User: The target is a DUF4442 domain-containing protein from Deinococcus.

Target sequence: MQTEMLTQMLATVPFNGWMNVQVTDLKPGEATCTLEPRQDLLNHIGTLHAAVQFGLAESACGVAIAGSLPGGLRAYTPLITSVNFQYVAALKGKGTARAHIEQDTMRHLLAELEAAGKTRVDVHVEVTGEDGIVAAAGTLEWYVRKNQS

Starting minibinder: SSYLEELFEEGEELLEEILENKKDLDEDTRKELIKRLHNIIFYRVAKEYFGDNEYYKGALSSINKKAKKHLDFLRKNYPEYFTDEELDKAYN

A model of the two together, with the target as the first chain:
């Protein structure tokens, strides 16, 4: 039930639903998402399009942040602000993204949200193919702020 | 556990409560009813998680429309199996 509801929640953004991104795991500071290839998601050589690999990575980062928000999106709004992302190998077949927030970063996130109602958080992400080889990786910076009540 | 995990756990417990002591149905029908209840309870969870956040009002409205379709279906087709009280609890 949890991963199915997380997948449905992710799909409320139509672009994520169009890619058919699945949430397969959520742990403190960690999220895993997958995506099956479709002809319209491939580049000219039949591997997963670079933009789709980023979309999958961004989805995993967003889920990791959403799962870490005390009080949820009711209380806080996350916005992506900066991206460092590198493509290092072709990705054929099913894509897997694993997003990770380091323990120290998580502590600062929670402490700063408590103290100031806003923070910036780096989320690390790797995209792998079925062979386990990293196809893309990077760091996405997010701005998180408390909603007005 | 996180706030989101707690909301999902509350939703799962409610699903189990509603299905407790229900009379047997064939396997395919039971799976269908569980799926419909899951969509109704998903709105309950999403409503609490998103709250009044204006950036997610459209998403929440879409989830609500889907939940209402399942709610109406259960009320129409399974009135002897689900009480209005049970369905209202799942939706609210």
């Amino acid at each position: 039930m949890q991963t199915e509801m997380l997948t449905q929640m992710l799909a409320t953004v139509p672009f994520n639903g169009w890619m058919n991104v699945q949430v397969t795991d959520l742990k403190p500071g960690e999220a895993t998402c997958t995506l099956e290839p479709r002809q319209d998601l491939l580049n000219h050589i039949g591997t997963l399009h670079a933009a789709v690999q980023f979309g999958l990575a961004e989805s995993a980062c967003g889920v990791a942040i959403a799962g870490s928000l005390p009080g949820g999106l009711r209380a806080y709004t996350p916005l992506i602000t900066s991206v460092n992302f590198q493509y290092v190998a072709a990705l054929k077949g099913k894509g897997t993204a694993r997003a990770h927030i380091e323990q120290d970063t998580m502590r600062h996130l929670l402490a700063e949200l408590e103290a100031a109602g806003k923070t910036r958080v780096d989320v690390h992400v790797e995209v792998t193919g079925e062979d386990g080889i990293v196809a893309a990786a990077g760091t996405l910076e997010w701005y998180v702020r408390k909603n007005q009540s | 556990s996180s706030y989101l995990e707690e909301l999902f756990e509350e939703g799962e417990e409610l699903l189990e409560e509603i299905l407790e002591n229900k009379k047997d149905l064939d396997e395919d029908t039971r799976k269908e009813l569980i799926k419909r209840l899951h969509n109704i309870i998903f709105y309950r969870v999403a409503k609490e998680y998103f709250g009044d956040n204006e950036y997610y009002k459209g998403a929440l409205s879409s989830i609500n429309k889907k939940a209402k379709k399942h709610l109406d279906f259960l009320r129409k087709n399974y009135p002897e199996y689900f009480t209005d009280e049970e369905l209202d609890k799942a939706y609210n």

All structures and outcomes here are computed predictions, not measurements. What do the binder mutations p.Leu4Met and p.Ile63Leu do together?

Reply: Predicted binding is essentially unchanged, so the starting sequence remains the working design. In the binder's first helix, Met4 keeps target Leu6 but trades Met9 for Ala66 and Gly67. In its third helix, Leu63 only grazes target Thr12, which isoleucine rests against. Both swaps preserve hydrophobic character, which may explain the tolerance.

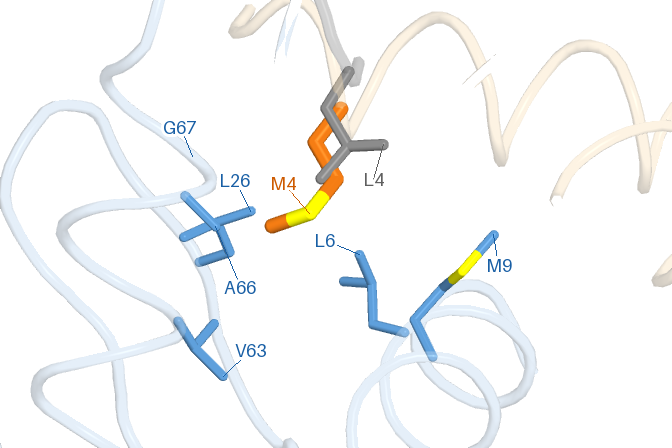
The p.Leu4Met site, with the old side chain gray, the new one orange, and target residues including Leu6, Met9, Ala66 and Gly67 blue. Each close-up shows one of several predicted models, with close polar atoms joined by dashes; the description keeps to bonds found in a majority of the models.

User: What about p.Phe8His with p.Phe42Tyr?

Reply: This mutant comes out behind in the prediction and is dropped. Binder Phe8 lies against target Gln2, Met5, Leu6 and Met9, whereas His8 reaches only Met1. In the binder's second helix, Tyr42 hydrogen-bonds to the backbone of target Glu4 and Met5 but leaves Gln8 and Met9. Poorer hydrophobic cover of this target helix is a plausible cause, though neither mutation is isolated.

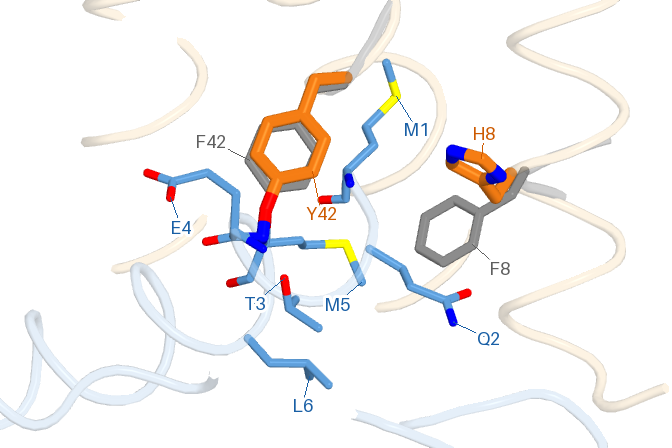
Mutations p.Phe8His and p.Phe42Tyr beside target Met1 through Leu6, with the old binder overlaid on the new pose.

User: And p.Glu5Leu?

Reply: Predicted binding is improved, and this becomes the working design. Glu5, in the binder's first helix, hardly reaches target Gln2 and Leu26, while leucine settles against Leu26. A nonpolar side chain probably suits that neighbor better than a carboxylate does.

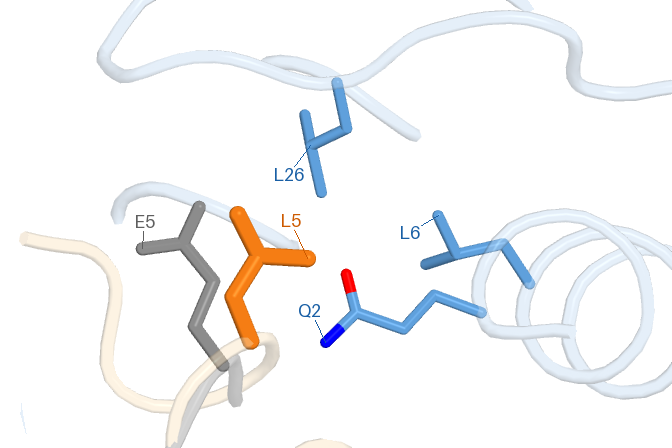
Mutation p.Glu5Leu with target Gln2, Leu6 and Leu26.

User: How does p.His38Phe with p.Phe42Tyr fare?

Reply: It comes out ahead in the prediction, and both mutations are carried forward. In the binder's second helix, Phe38 keeps histidine's contacts with target Met1 and Met5 and adds Glu4 and Gln8. Binder Tyr42 retains target Met5, Gln8 and Met9 and gains a hydrogen bond to the Met9 backbone. The rings seem to cover the target helix more fully, but the credit belongs to the pair.

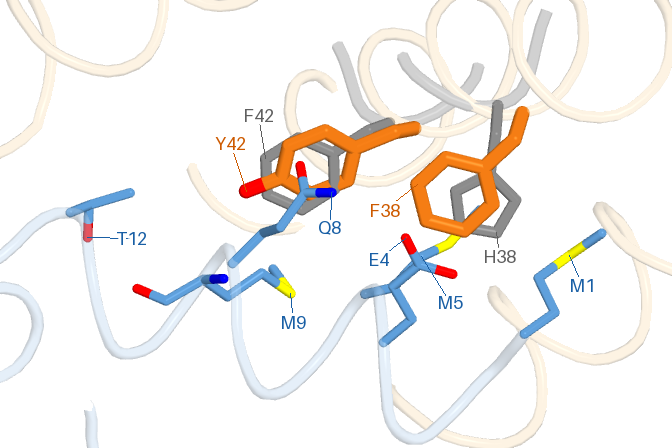
Mutations p.His38Phe and p.Phe42Tyr with target Met1, Glu4, Met5, Gln8 and Met9.

User: What happens with p.Leu15Lys and p.Phe38Ile?

Reply: Predicted binding is greatly reduced, so neither is kept. Binder position 15 only brushes target Met1 with either side chain. Binder Ile38 holds target Met1 but loses Glu4, Met5 and Gln8, suggesting that a shorter, branched side chain cannot span the surface the ring covers. The lysine may also contribute.

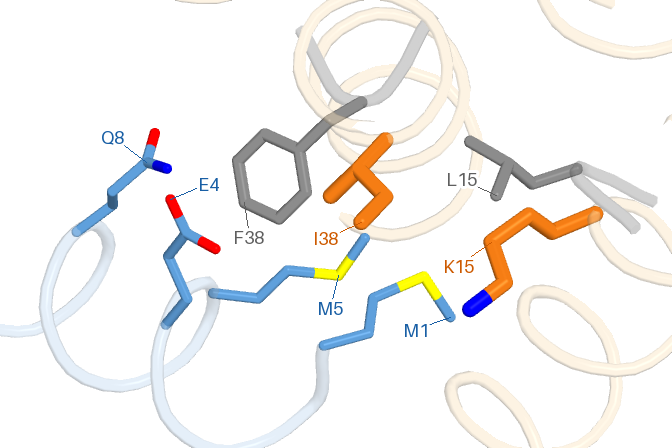
Mutations p.Leu15Lys and p.Phe38Ile with target Met1, Glu4, Met5 and Gln8.

User: What does p.Tyr42His do?

Reply: The mutant falls behind in the prediction, and Tyr42 stays. Histidine still meets target Met5, Gln8 and Met9, hydrogen-bonding to Gln8 and the Met5 backbone instead of the Met9 backbone. However, binder Leu4 and Phe8 both lose target Met9. The new polar bonds apparently do not make up for a smaller, less hydrophobic ring.

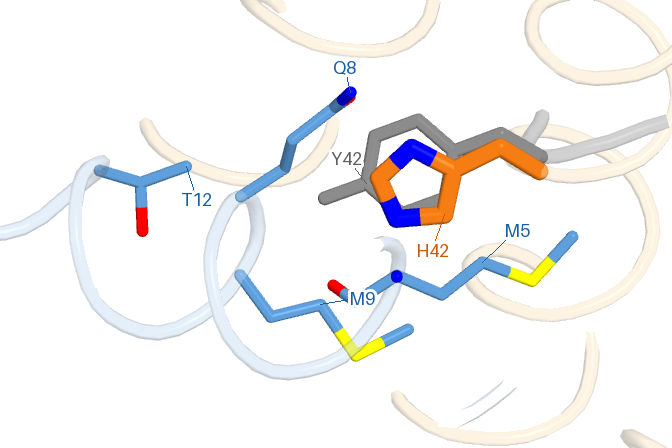
Mutation p.Tyr42His with target Met5, Gln8, Met9 and Thr12.

User: And p.Phe8Tyr with p.Asn53His?

Reply: This pair comes out far behind in the prediction and is discarded. Binder Tyr8 hydrogen-bonds to the backbone of target Met5 and Leu6 but loses Met9. In a binder loop, Asn53 bonds to target Thr77 and the Leu73 backbone, while His53 gives those up and leans on Asn147. Either a hydroxyl in a greasy patch or the lost loop bonds could be responsible.

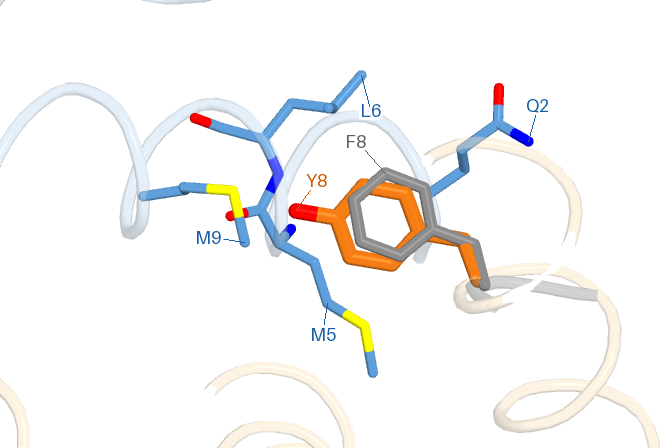
Mutation p.Phe8Tyr with target Gln2, Met5, Leu6 and Met9.

User: How about p.Lys47Asn with p.Glu48Gln?

Reply: Predicted binding stays about level, and the working design stands. Both binder positions, late in the second helix, keep their backbone hydrogen bonds to target Arg74, which need no particular side chain. Neutral Gln48 loses the salt bridge to that arginine, but binder Asp52 forms one, perhaps compensating.

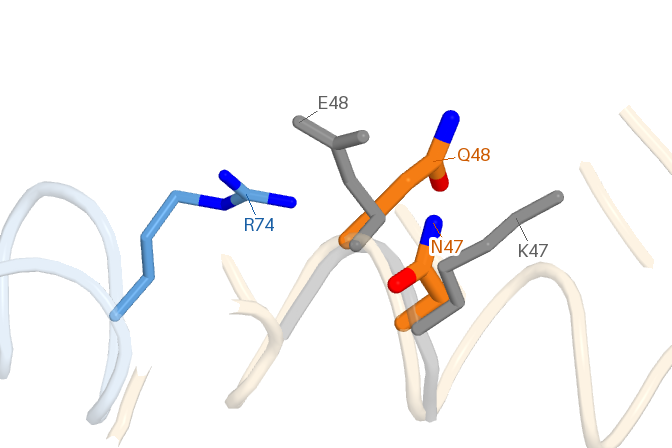
Mutations p.Lys47Asn and p.Glu48Gln with target Arg74.

User: What comes of combining p.Phe8Leu, p.Glu9Lys and p.Tyr49Phe?

Reply: Predicted binding is improved, and all three enter the working design. Binder Leu8 keeps target Gln2, Met5 and Leu6 but not Met9, while binder position 9 still only skims Gln2. Binder Phe49 loses the hydroxyl's bond to the target Ala66 backbone, yet stays among Met9, Ala66, Gly72 and Leu73, with its main chain bonded to Leu73 and Arg74. Binder Leu4 also gains target Leu26. The nonpolar side chains may fit together better, but the contacts single out no cause.

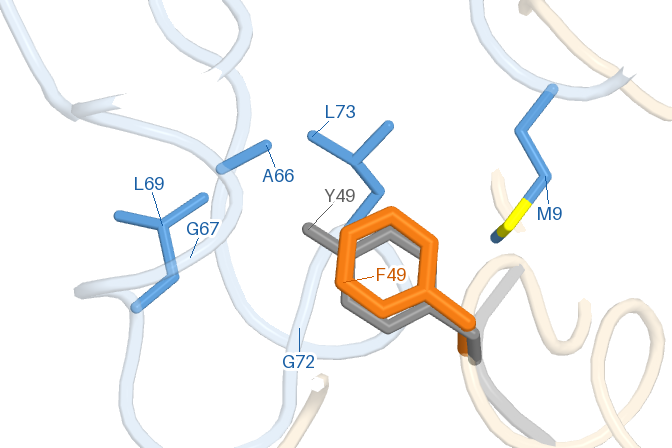
Mutation p.Tyr49Phe with target Met9, Ala66, Gly72 and Leu73.

User: And p.Leu5Met?

Reply: The prediction is about even, so Leu5 remains. Methionine touches the same target residues, Leu26, Lys27 and Pro28, so either nonpolar side chain appears to serve.

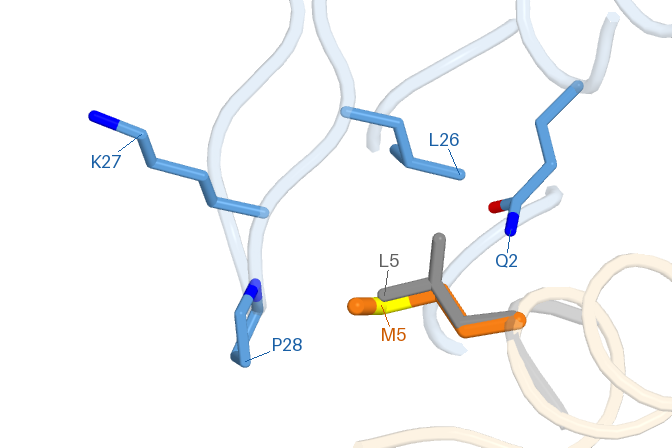
Mutation p.Leu5Met with target Gln2, Leu26, Lys27 and Pro28.

User: What about p.Tyr42Leu?

Reply: Predicted binding is little changed, and the working design keeps Tyr42. Leucine preserves the contacts with target Met5, Gln8 and Met9 without tyrosine's hydrogen bonds to the Gln8 and Met9 backbone. Given the histidine result, hydrophobic contact seems to matter more here than hydrogen bonding.

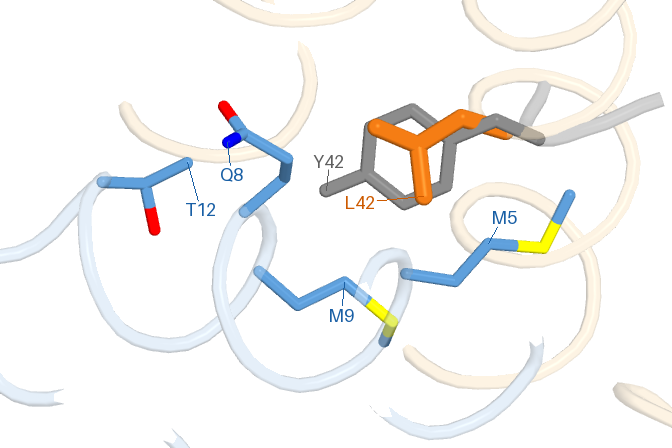
Mutation p.Tyr42Leu with target Met5, Gln8, Met9 and Thr12.

User: How does p.Leu4Arg do?

Reply: It lands far behind in the prediction and is not adopted. Binder Leu4 nestles among target Leu6, Met9, Leu26 and Gly67, and arginine retains only Gly67. Its charge is probably unwelcome in that hydrophobic cluster. Farther away, binder Asn53 and Tyr55 lose target Thr77.

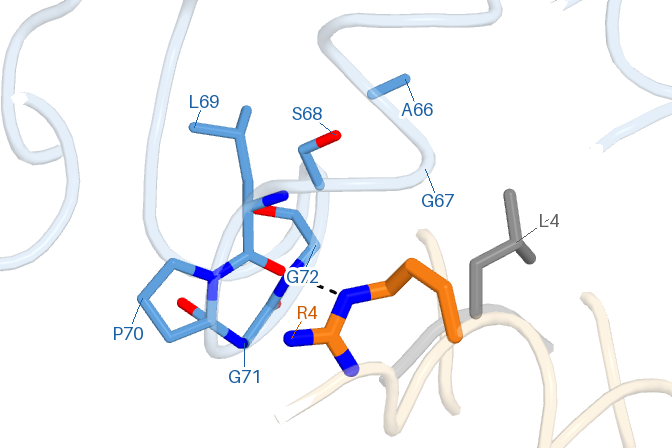
Mutation p.Leu4Arg with target Ala66 through Gly72.

User: And p.Leu8Tyr?

Reply: Predicted binding is sharply reduced, so Leu8 stays. Tyrosine keeps target Met5 and Leu6 and exchanges Gln2 for Met9. Meanwhile, binder Leu5 loses target Lys27 and Pro28, and binder Glu12 loses its hydrogen bond to target Gln2. Since earlier working designs accommodate phenylalanine here, the hydroxyl is a likelier problem than the ring alone.

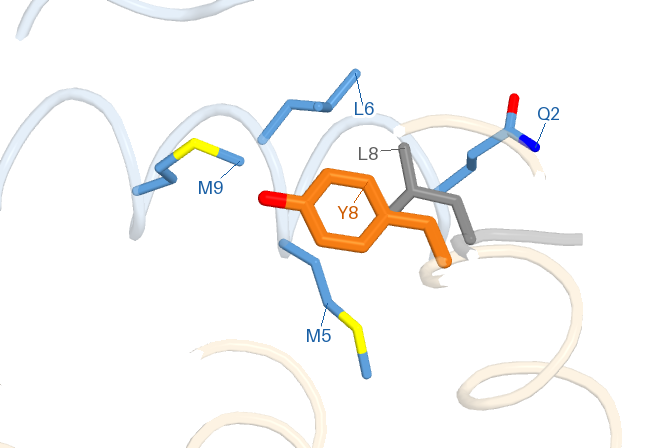
Mutation p.Leu8Tyr with target Gln2, Met5, Leu6 and Met9.

User: What do p.Phe49Tyr and p.Asn53Asp do together?

Reply: They reduce predicted binding, and the working design stands. Binder Tyr49 regains the bond to the target Ala66 backbone, but Asp53 loses the bonds to target Leu73 and Thr77 and merely grazes Asn147. Unlike asparagine, aspartate has no side-chain hydrogen bond donor, which could explain the setback, although the two effects are not separated.

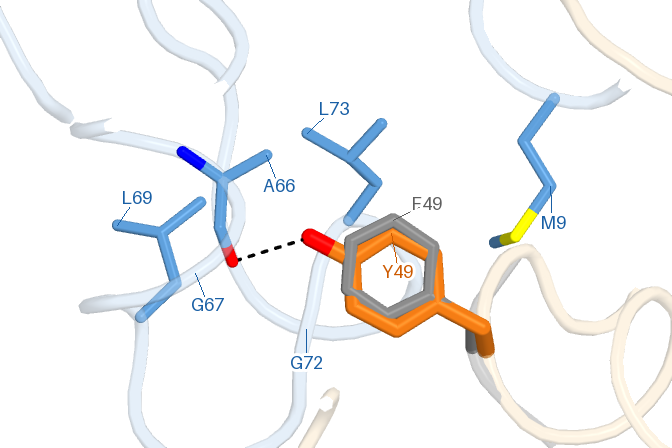
Mutation p.Phe49Tyr with target Met9, Ala66, Gly72 and Leu73.

User: How about p.Leu8Ile with p.Glu48Asp?

Reply: This mutant roughly ties in the prediction and is not carried forward. Binder Ile8 meets target Gln2, Met5 and Leu6, as leucine does. The shorter Asp48 keeps its backbone bond to target Arg74 but loses the salt bridge, which suggests that the bridge is dispensable.

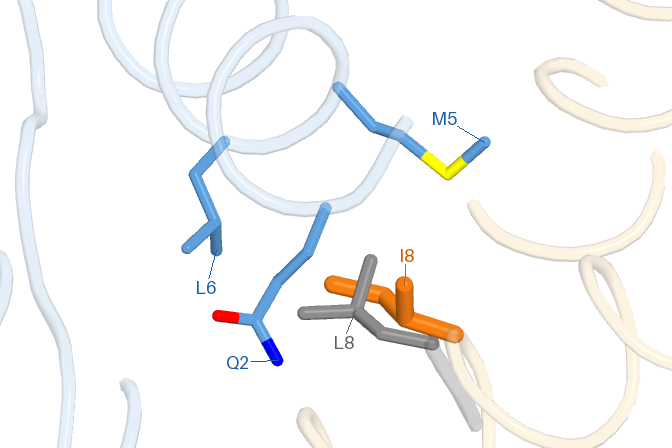
Mutation p.Leu8Ile with target Gln2, Met5 and Leu6.

User: And p.Leu5Arg with p.Gly51Leu?

Reply: The pair comes out behind in the prediction and is set aside. Binder Arg5 keeps target Leu26 but loses Lys27 and Pro28. In the binder's loop, Leu51 now rests on target Arg74, yet binder Lys47 and Glu48 lose their backbone bonds to it. Glycine may allow a turn that supports those bonds, though the charge at position 5 could also be costly.

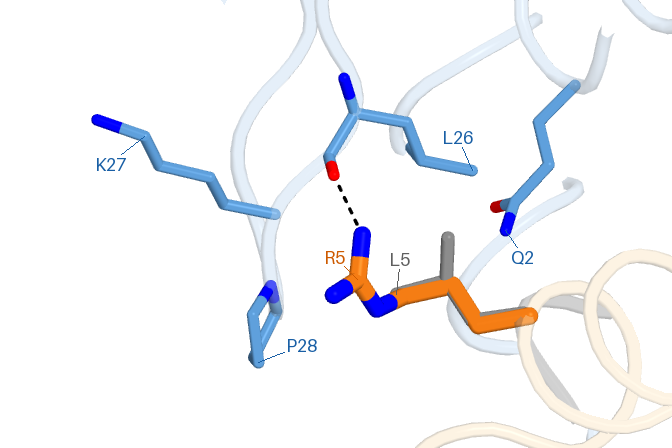
Mutation p.Leu5Arg with target Gln2, Leu26, Lys27 and Pro28.

User: Which design is best overall, and what does this target want from a binder?

Reply: The best carries p.Glu5Leu, p.Phe8Leu, p.Glu9Lys, p.His38Phe, p.Phe42Tyr and p.Tyr49Phe. It comes out far ahead of the start in the prediction, with a confidently modelled interface.

Final sequence: SSYLLELLKEGEELLEEILENKKDLDEDTRKELIKRLFNIIYYRVAKEFFGDNEYYKGALSSINKKAKKHLDFLRKNYPEYFTDEELDKAYN

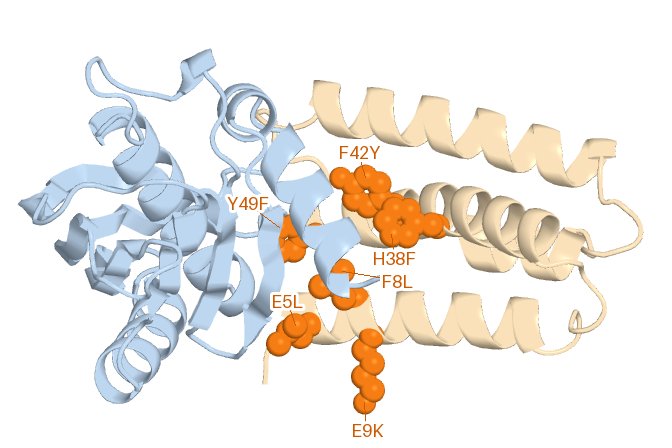
The whole final complex, with the target pale blue, the binder pale orange and side chains that differ from the start as orange spheres.

The predictions favor hydrophobic cover over the target's Met5, Leu6 and Met9 and nearby Leu26. On the binder's first helix, that means leucine or methionine at positions 4 and 5, and leucine or isoleucine at 8. On the second, they favor phenylalanine at 38, tyrosine or leucine at 42, and an aromatic ring at 49, though the evidence for 38 and 49 comes from combined mutations.

They also favor keeping the backbone hydrogen bonds to target Leu73 and Arg74, probably helped by binder Gly51 and Asn53, while the salt bridge from binder position 48 appears optional. The clearest things to avoid in the binder are arginine at 4, tyrosine at 8 and histidine at 42. On this surface, added hydrogen bonds are not expected to replace a good nonpolar fit.